# Designing a minibinder against RecN

The target is the DNA repair protein RecN from Sphaerochaeta sp.; the sequence used here may represent one domain of it.

Target sequence: MLRSKRREAAQRLQREVEERLKSLGMKEARFSILFQEIEPGPSGADEVSFAICANPGLPMRSIKDVASGGELSRIMLAVKTSLAESDSIPTLIFDEVDAGIGGSVALSVAQQLVHLGRTHQVIVITHLASIASKADTQFVVSKDIRNQMSYSTIRIVKGSERQKEIARMLSGDDNSPESLEHAKKLLQETP

Starting binder, 65 residues: QRPPNIFVIISMDDDDRPELIARVAALVAIEYRRDEVEVFSGNPERRRRFRRLLRRLLRRARRRQ

Modelled complex:
């Protein structure tokens, strides 16, 4: 009886994760929750693992074995977003989530990060203005040289300084009126 | 303050990446009293290094309290 309820919940999660993966640029992906019988322990008789098949014709693989860091990060974004309303709330860090994507997929990533941010603290490392502009707080890393030593500093950017940084992310030129206007529009968009 | 926040950082280079991420995570943990953190990255070495650095930074912060 308990296993039947677990399997029903798993099937719902699988469908939800697969639907979110479509919007994250993985339209052909299949996602599975696997129950493996193990020695009885604190969690009962089953162990749960996740498997993914990113493209038709490829075998299902454990997410631990996925080679593409961008795909792994986006898969976990979909999983955590699907679980957001039902779990404890830790801080979640998404590195490489923007790898190999742009355009409409980057917007979908940004939208799911914003959704997840309603229930979690979310830290995102990104070079894409369309993602960075949706943040509540933007940190910028700068490299400084002191006493012939190079080190990195972290600062929060706000107001016009944030607009300049978003403009730089768009075009590499934070002095262009076109880039500054585009950055202004991105910052005004509702998440 | 209101809901949980999205924080964004920009990587300057890969050699500093786990350290920079750990520094930001520690600032967030101290400011918002949340020291449970999960990191999603495809590079296992970066994940291990990040976890080591974050634990070190949080231990230092607790001693200074």
């Amino acid at each position: 009886m308990l296993r039947s309820k677990r399997r029903e919940a798993a099937q719902r999660l699988q469908r939800e994760v697969e639907e979110r993966l479509k919007s994250l640029g993985m339209k052909e992906a299949r996602f599975s929750i696997l129950f493996q019988e193990i020695e009885p322990g604190p969690s009962g008789a089953d162990e749960v693992s996740f498997a993914i098949c990113a493209n038709p014709g490829l075998p299902m693989r454990s997410i631990k074995d996925v080679a593409s860091g961008g795909e792994l990060s986006r898969i976990m974004l979909a999983v955590k977003t699907s679980l957001a309303e039902s779990d404890s709330i830790p801080t979640l860090i998404f590195d490489e989530v923007d790898a190999g994507i742009g355009g409409s997929v980057a917007l979908s990533v940004a939208q799911q990060l914003v959704h997840l941010g309603r229930t979690h603290q979310v830290i995102v490392i990104t070079h894409l203005a369309s993602i960075a502009s949706k943040a509540d707080t933007q940190f910028v890393v700068s490299k400084d040289i002191r006493n012939q030593m190079s080190y990195s500093t972290i600062r929060i950017v706000k107001g016009s300084e944030r607009q300049k940084e978003i403009a730089r992310m768009l075009s590499g030129d934070d002095n262009s009126p076109e880039s500054l206007e585009h950055a202004k529009k991105l910052l005004q968009e509702t998440p | 303050q209101r809901p949980p926040n999205i924080f964004v950082i920009i990587s300057m280079d890969d050699d500093d990446r786990p350290e920079l991420i750990a520094r930001v995570a520690a600032l967030v943990a101290i400011e918002y009293r949340r020291d449970e953190v999960e990191v999603f990255s495809g590079n296992p070495e970066r994940r291990r290094r990040f976890r080591r650095l974050l634990r070190r930074l949080l231990r230092r912060a607790r001693r200074r309290q």

The site includes target strands around I93, I123 and F139, along with nearby loops and helices. The binder pairs two strands with the target through backbone hydrogen bonds and lays its first helix over hydrophobic target side chains. In what follows, residues numbered above 65 belong to the target, and the others to the binder.

All structures and changes in binding are computed predictions, unconfirmed by measurement. Each trial makes replacements in the template, the best design so far, and is compared with it.

## Trial 1: P4N/D13Y/E36Y

Rate P4N/D13Y/E36Y: helps, hurts, or neutral?

Prediction: Hurts greatly, so the template stays.

All three positions are in loops. In the template, P4 rests against target T119, H120 and Q121, D13 forms a salt bridge with target K143, and E36 contacts target P90 and T91. The variant cannot be placed reliably on the target, so the loss cannot be traced to one replacement.

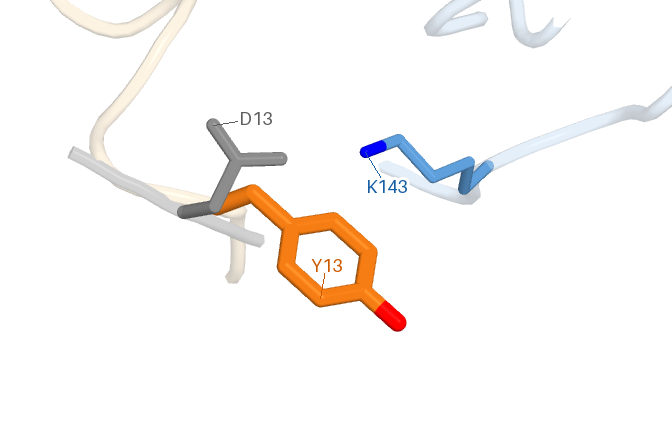
D13Y beside target K143, with the old side chain in gray, the new one in orange and the target in blue. These views use one predicted model apiece and draw its polar contacts as dashes; some don't hold up in repeat predictions, and the text doesn't count them.

## Trial 2: N5D/A25H

Is binding to the target enhanced by the N5D/A25H variant?

Prediction: No, expected binding is sharply diminished. The template stays.

N5, in the first strand, pairs with the backbone of target V122 and lies against D136. A25, in the first helix, grazes target I93 and I123. No dependable pose emerges for the variant. An added charge near D136 or a bulky polar ring facing the isoleucines could be responsible.

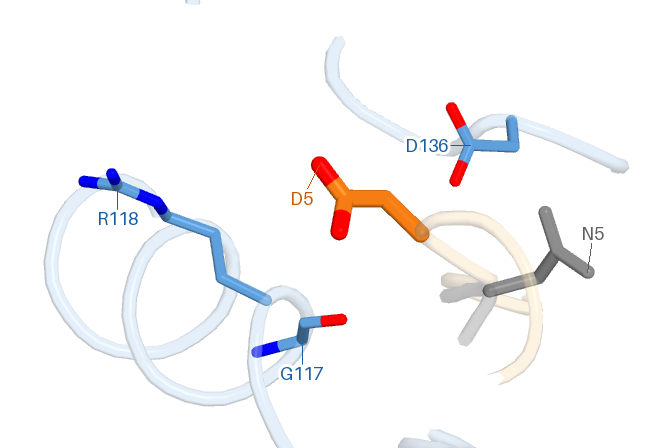
N5D with target G117, R118 and D136.

## Trial 3: I6A/Y32L

I6A/Y32L: keep or toss, binding-wise?

Prediction: Toss; modelled binding worsens.

I6, in the first strand, nestles against target V114 and A135. Alanine loses that packing, the strand's backbone pairing changes and the binder shifts. In the first helix, L32 retains the tyrosine's contact with target Q121, making the shortened side chain at position 6 the likelier cause.

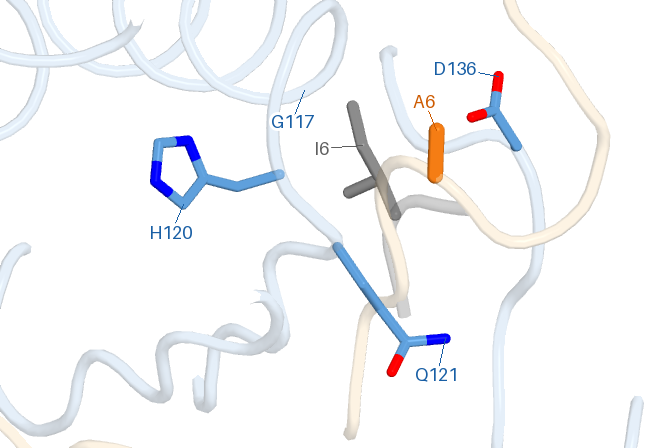
I6A with target G117, H120, Q121 and D136, the old binder overlaid on the new pose.

## Trial 4: I10Y/M12E

Does I10Y/M12E help, hurt, or make no difference?

Prediction: It helps, and this variant becomes the template.

At the end of the first strand, I10 contacts target E165 and M169, whereas Y10 lies against T126 and H127. In the following loop, M12 touches target V141, S142 and K143, while E12 has no lasting partner. Binder N5 and I6 also gain contacts with target G117. The strand may be seated better, but neither replacement can be credited alone.

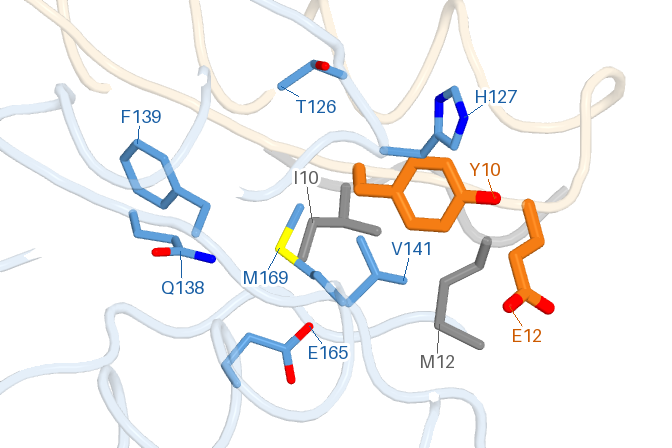
I10Y/M12E with target T126, H127, V141, E165 and M169.

## Trial 5: F7L/F40L/R46L

Does F7L/F40L/R46L enhance binding?

Prediction: No, computed binding falls steeply. The template stays.

In the first strand, L7 keeps the phenylalanine's contacts with target I123 and F139 but loses Q121 and T137. In the second strand, L40 preserves the packing against target M76, K80, L92 and F94. In the second helix, R46L removes a salt bridge to target E96. Reduced reach at position 7 and the missing charge may both contribute.

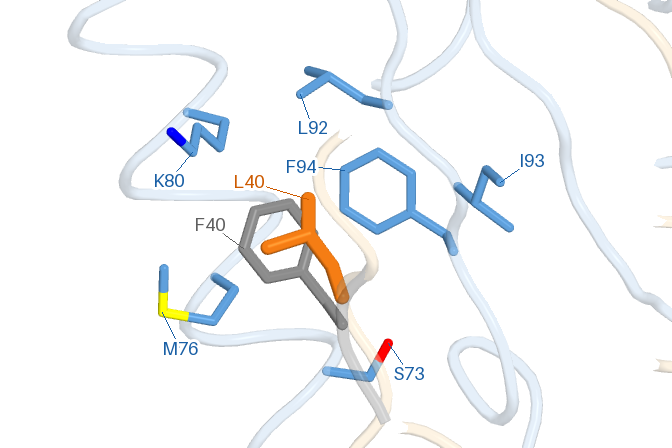
F40L with target M76, K80, L92 and F94.

## Trial 6: Y10D/R17H/A29M

Y10D/R17H/A29M: keep or toss?

Prediction: Keep; expected binding improves greatly. All three replacements enter the template.

Position 10 leaves target T126 and H127. As aspartate it pairs with the backbone of F139, contacts V140, E165 and M169, and forms a salt bridge with R168, despite the nearby negative charge of E165. In the first helix, H17 trades the arginine's salt bridge with target D95 for a hydrogen bond and adds packing against I125. Position 29 makes no stable contact before or after. The changes at 10 and 17 plausibly explain the gain, though their shares are unknown.

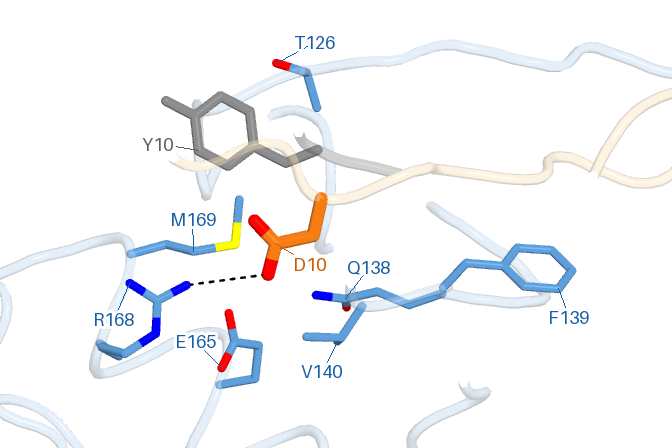
Y10D with target T126, F139, V140, E165, R168 and M169.

## Trial 7: N5F/D10K/S41N

Rate N5F/D10K/S41N: helps, hurts, or neutral?

Prediction: Hurts severely. The template is unchanged.

K10 loses the aspartate's backbone pairing and salt bridge, only brushing target V141 and R168. A positive charge is probably unwelcome beside that arginine. However, S41N also replaces a loop hydrogen bond to target E96 with simple packing, and neighboring G42 loses its bond to E96. F5 keeps the pairing with target V122 and adds contact with Q121.

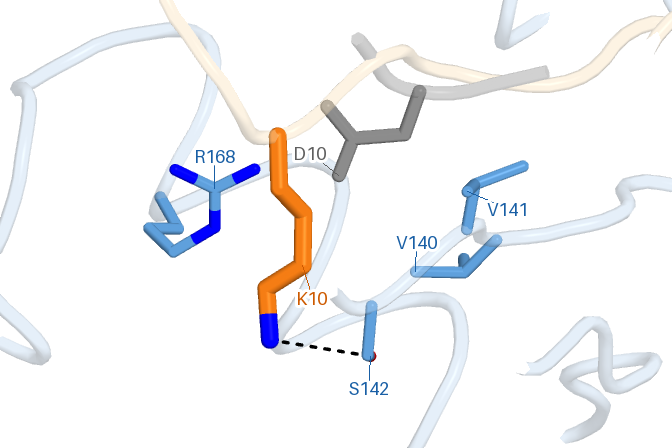
D10K with target V140, V141, S142 and R168, the old binder overlaid on the new pose.

## Trial 8: V8N/R34Q/R47L

Is binding enhanced by the V8N/R34Q/R47L variant?

Prediction: No, modelled binding is much diminished. The template stays.

V8 sits among target V124, A132 and A135 while pairing with T137 and F139. N8 pairs instead with F139 and V141 and hydrogen-bonds to E165, and binder I6 loses contacts as the pose moves. This suggests that a polar amide suits the nonpolar patch poorly and the strand slips. In a loop, R34Q also loses a hydrogen bond to target Q121, while R47L gives up only a faint touch on target L72.

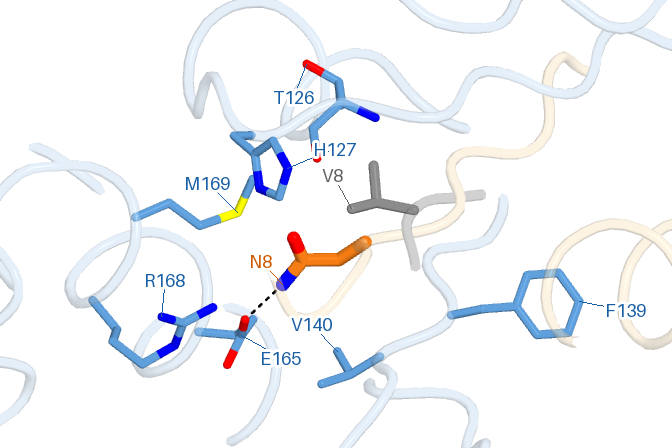
V8N with target F139, E165 and M169, the old binder overlaid on the new pose.

## Trial 9: P4H/Y32A

P4H/Y32A: keep or toss, binding-wise?

Prediction: Either. Computed binding is about the same, and the template is retained.

H4 settles against target D136, which the proline only skims. A32 gives up most of the tyrosine's contact with target Q121, while the backbone of binder V28 gains a hydrogen bond to it. The ring at position 32 appears dispensable, although new contacts could mask a cost.

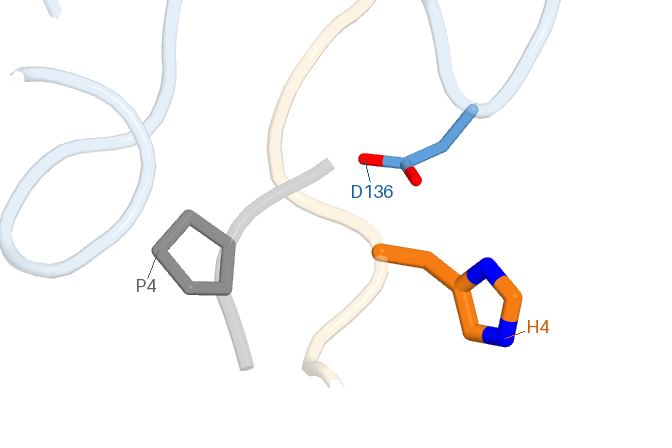
P4H with target D136, the old binder overlaid on the new pose.

## Trial 10: Y32Q/V37N/F40L

Does Y32Q/V37N/F40L help, hurt, or leave things level?

Prediction: It hurts greatly. The template stays.

In the template, Y32 touches target Q121, V37 covers T91 and I93 just before the second strand, and F40 lies among M76, K80, L92 and F94. The variant's placement is too uncertain to describe new contacts. Making position 37 polar is a plausible cause, but the other replacements cannot be cleared.

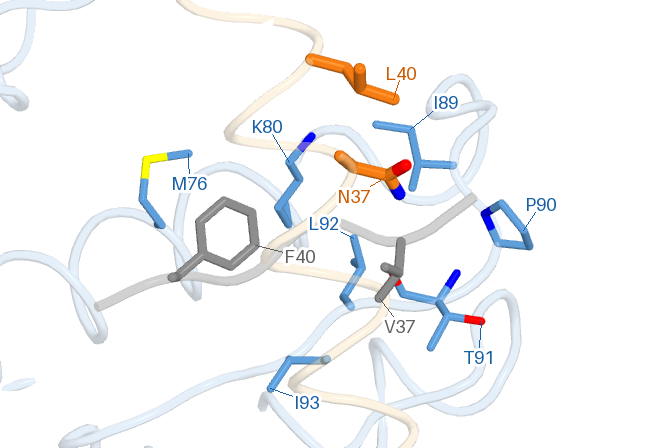
F40L/V37N with target M76, K80, T91 and I93, the variant overlaid on the earlier design's pose.

## Trial 11: S11A/I21M/V24N

Does S11A/I21M/V24N enhance binding to the target?

Prediction: No, expected binding drops a long way. The template stays.

In the first helix, M21 keeps target I125 but loses the isoleucine's contacts with I93 and D95. N24 keeps target I154 but loses the valine's contact with F139. In the loop, S11A loses packing against target I125 and backbone pairing with T126. Poorer hydrophobic fit beneath the helix probably contributes, although all three positions lose contacts.

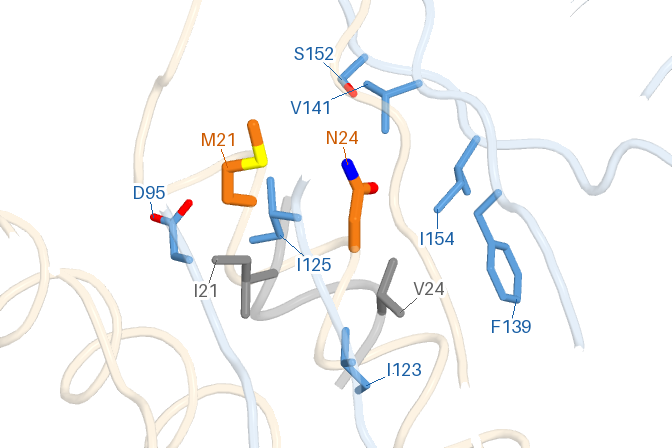
V24N/I21M with target D95, I125, F139 and I154.

## Trial 12: E12D/V37N

For binding, is E12D/V37N one to keep or toss?

Prediction: Toss; modelled binding is far worse.

In the current template, E12 both lies against target R168 and forms a salt bridge with it; the shorter D12 keeps only the bridge. N37 loses the valine's hold on target T91 and I93, and neighboring E38 loses its contacts with target K80 and I89. A polar residue at 37 may loosen this stretch, though E12D may also carry a cost.

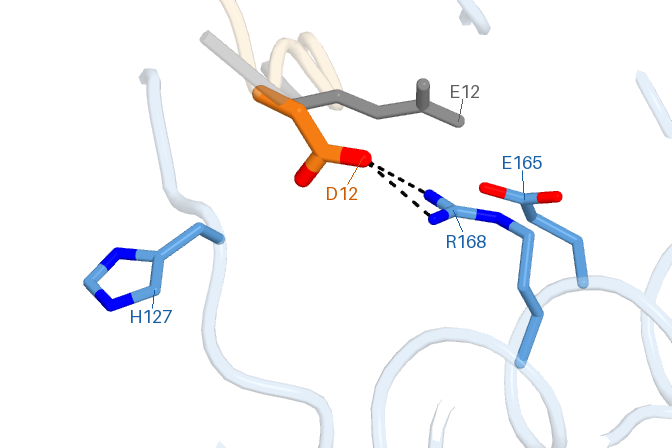
E12D with target H127, E165 and R168.

## Trial 13: P4S/D10G/F40Y

Rate P4S/D10G/F40Y: helps, hurts, or neutral?

Prediction: Roughly neutral, so the template stays.

G10 loses the aspartate's packing and its bridge to target R168, but pairs with the backbones of F139 and V141 and puts no charge beside E165. Y40 keeps the phenylalanine's contacts and adds a hydrogen bond to target K80, while S4 gains contact with target D136. Either the salt bridge at position 10 is inessential or these gains offset its loss.

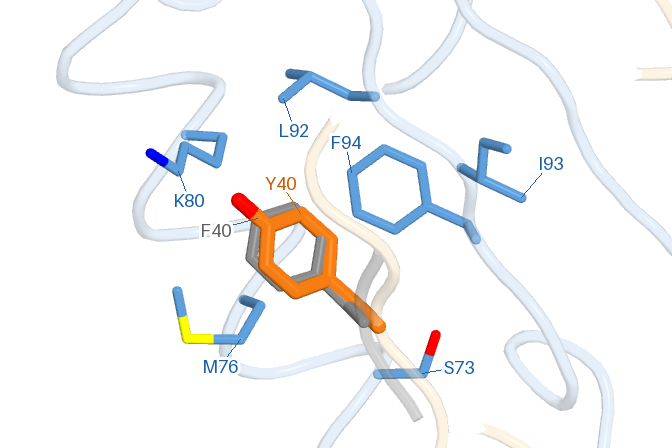
F40Y with target M76, K80, L92 and F94.

## Trial 14: N5Q/E38K/F40I

Is binding enhanced by the N5Q/E38K/F40I variant?

Prediction: No, computed binding is essentially unaltered. The template stays.

In the second strand, E38K removes the salt bridge to target K80, but lysine's long chain lies against I89 and L92. I40 contacts target S73 in place of L92 and keeps M76, K80 and F94. Backbone pairing survives at both positions, as it does between Q5 and target V122. That pairing, perhaps helped by a new bridge from binder D14 to target R168, may explain the tolerance.

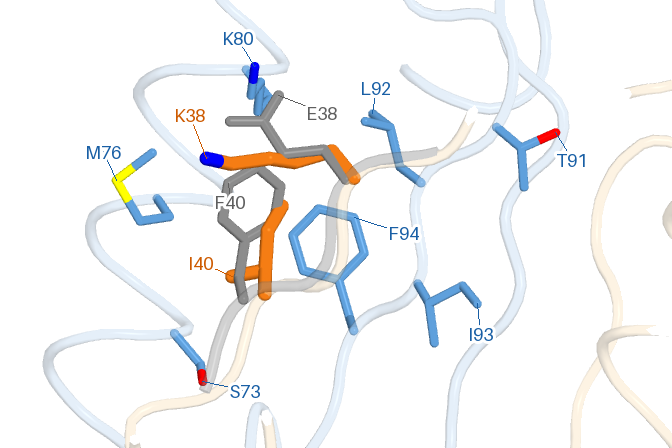
F40I/E38K with target S73, M76, K80, L92 and F94.

## Trial 15: E12D/E38D/N43E

E12D/E38D/N43E: keep or toss?

Prediction: Toss; expected binding worsens sharply.

The shortened acids D12 and D38 retain their salt bridges to target R168 and K80 respectively. Loop position 43 hardly reaches target E96 in either form. The contacts do not explain this large loss.

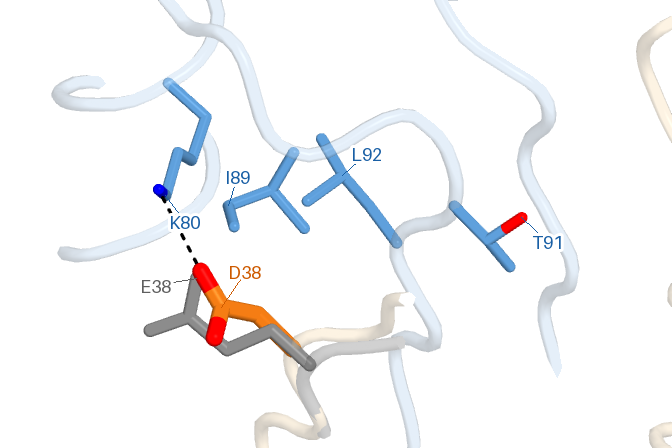
E38D with target K80, I89, T91 and L92.

## Trial 16: I6L/F7I

Rate I6L/F7I: helps, hurts, or neutral?

Prediction: Hurts, and the template stays.

Both positions keep their backbone pairing. L6 still contacts target V114 and A135, exchanging G117 for L113 and V122. I7 loses the phenylalanine's contacts with target Q121 and T137, just as L7 does in trial 5. The broad ring seems to cover this surface better, though neither trial isolates it.

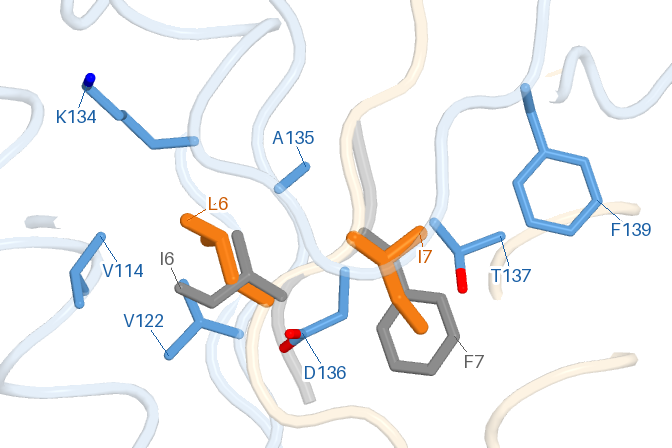
I6L/F7I with target V114, V122, A135, T137 and F139.

## The overall best design

The template from trial 6 is the best design. It differs from the start by I10D/M12E/R17H/A29M and is predicted to bind far better, with a confidently modelled interface.

Final sequence: QRPPNIFVIDSEDDDDHPELIARVAALVMIEYRRDEVEVFSGNPERRRRFRRLLRRLLRRARRRQ

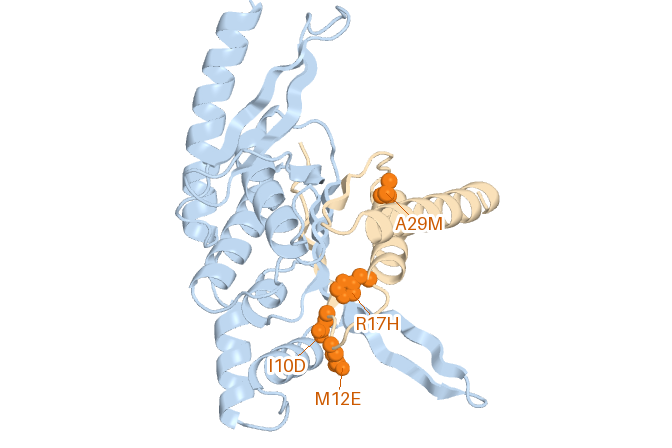
The whole final complex, with the target in pale blue, the binder in pale orange and side chains that differ from the start as orange spheres.

## What this target wants from a binder

The predictions favor two strands paired with the target's backbone. The first does best with I6 against target V114 and A135, aromatic F7 spanning Q121, I123, T137 and F139, and nonpolar V8 among V124, A132 and A135. At the second, they favor hydrophobic V37 over target T91 and I93 and a bulky residue at 40. Phenylalanine, tyrosine and isoleucine are all tolerated there, while leucine appears only in losing combinations.

Near target R168, the favored design carries D10 and E12, though glycine at 10 is tolerated in one combination. Its first helix presents H17 to target D95 and I125, and hydrophobic I21 and V24 to I93, I125, F139 and I154. Binder S41, G42 and R46 supply polar contacts to target E96. Positions 4 and 32 appear to allow some variation.

The predictions argue against polar replacements at 8, 24 and 37, alanine at 6, loss of the ring at 7, lysine at 10, and shorter acids at 12 and 38. Each of these warnings is an inference from replacements made in combination.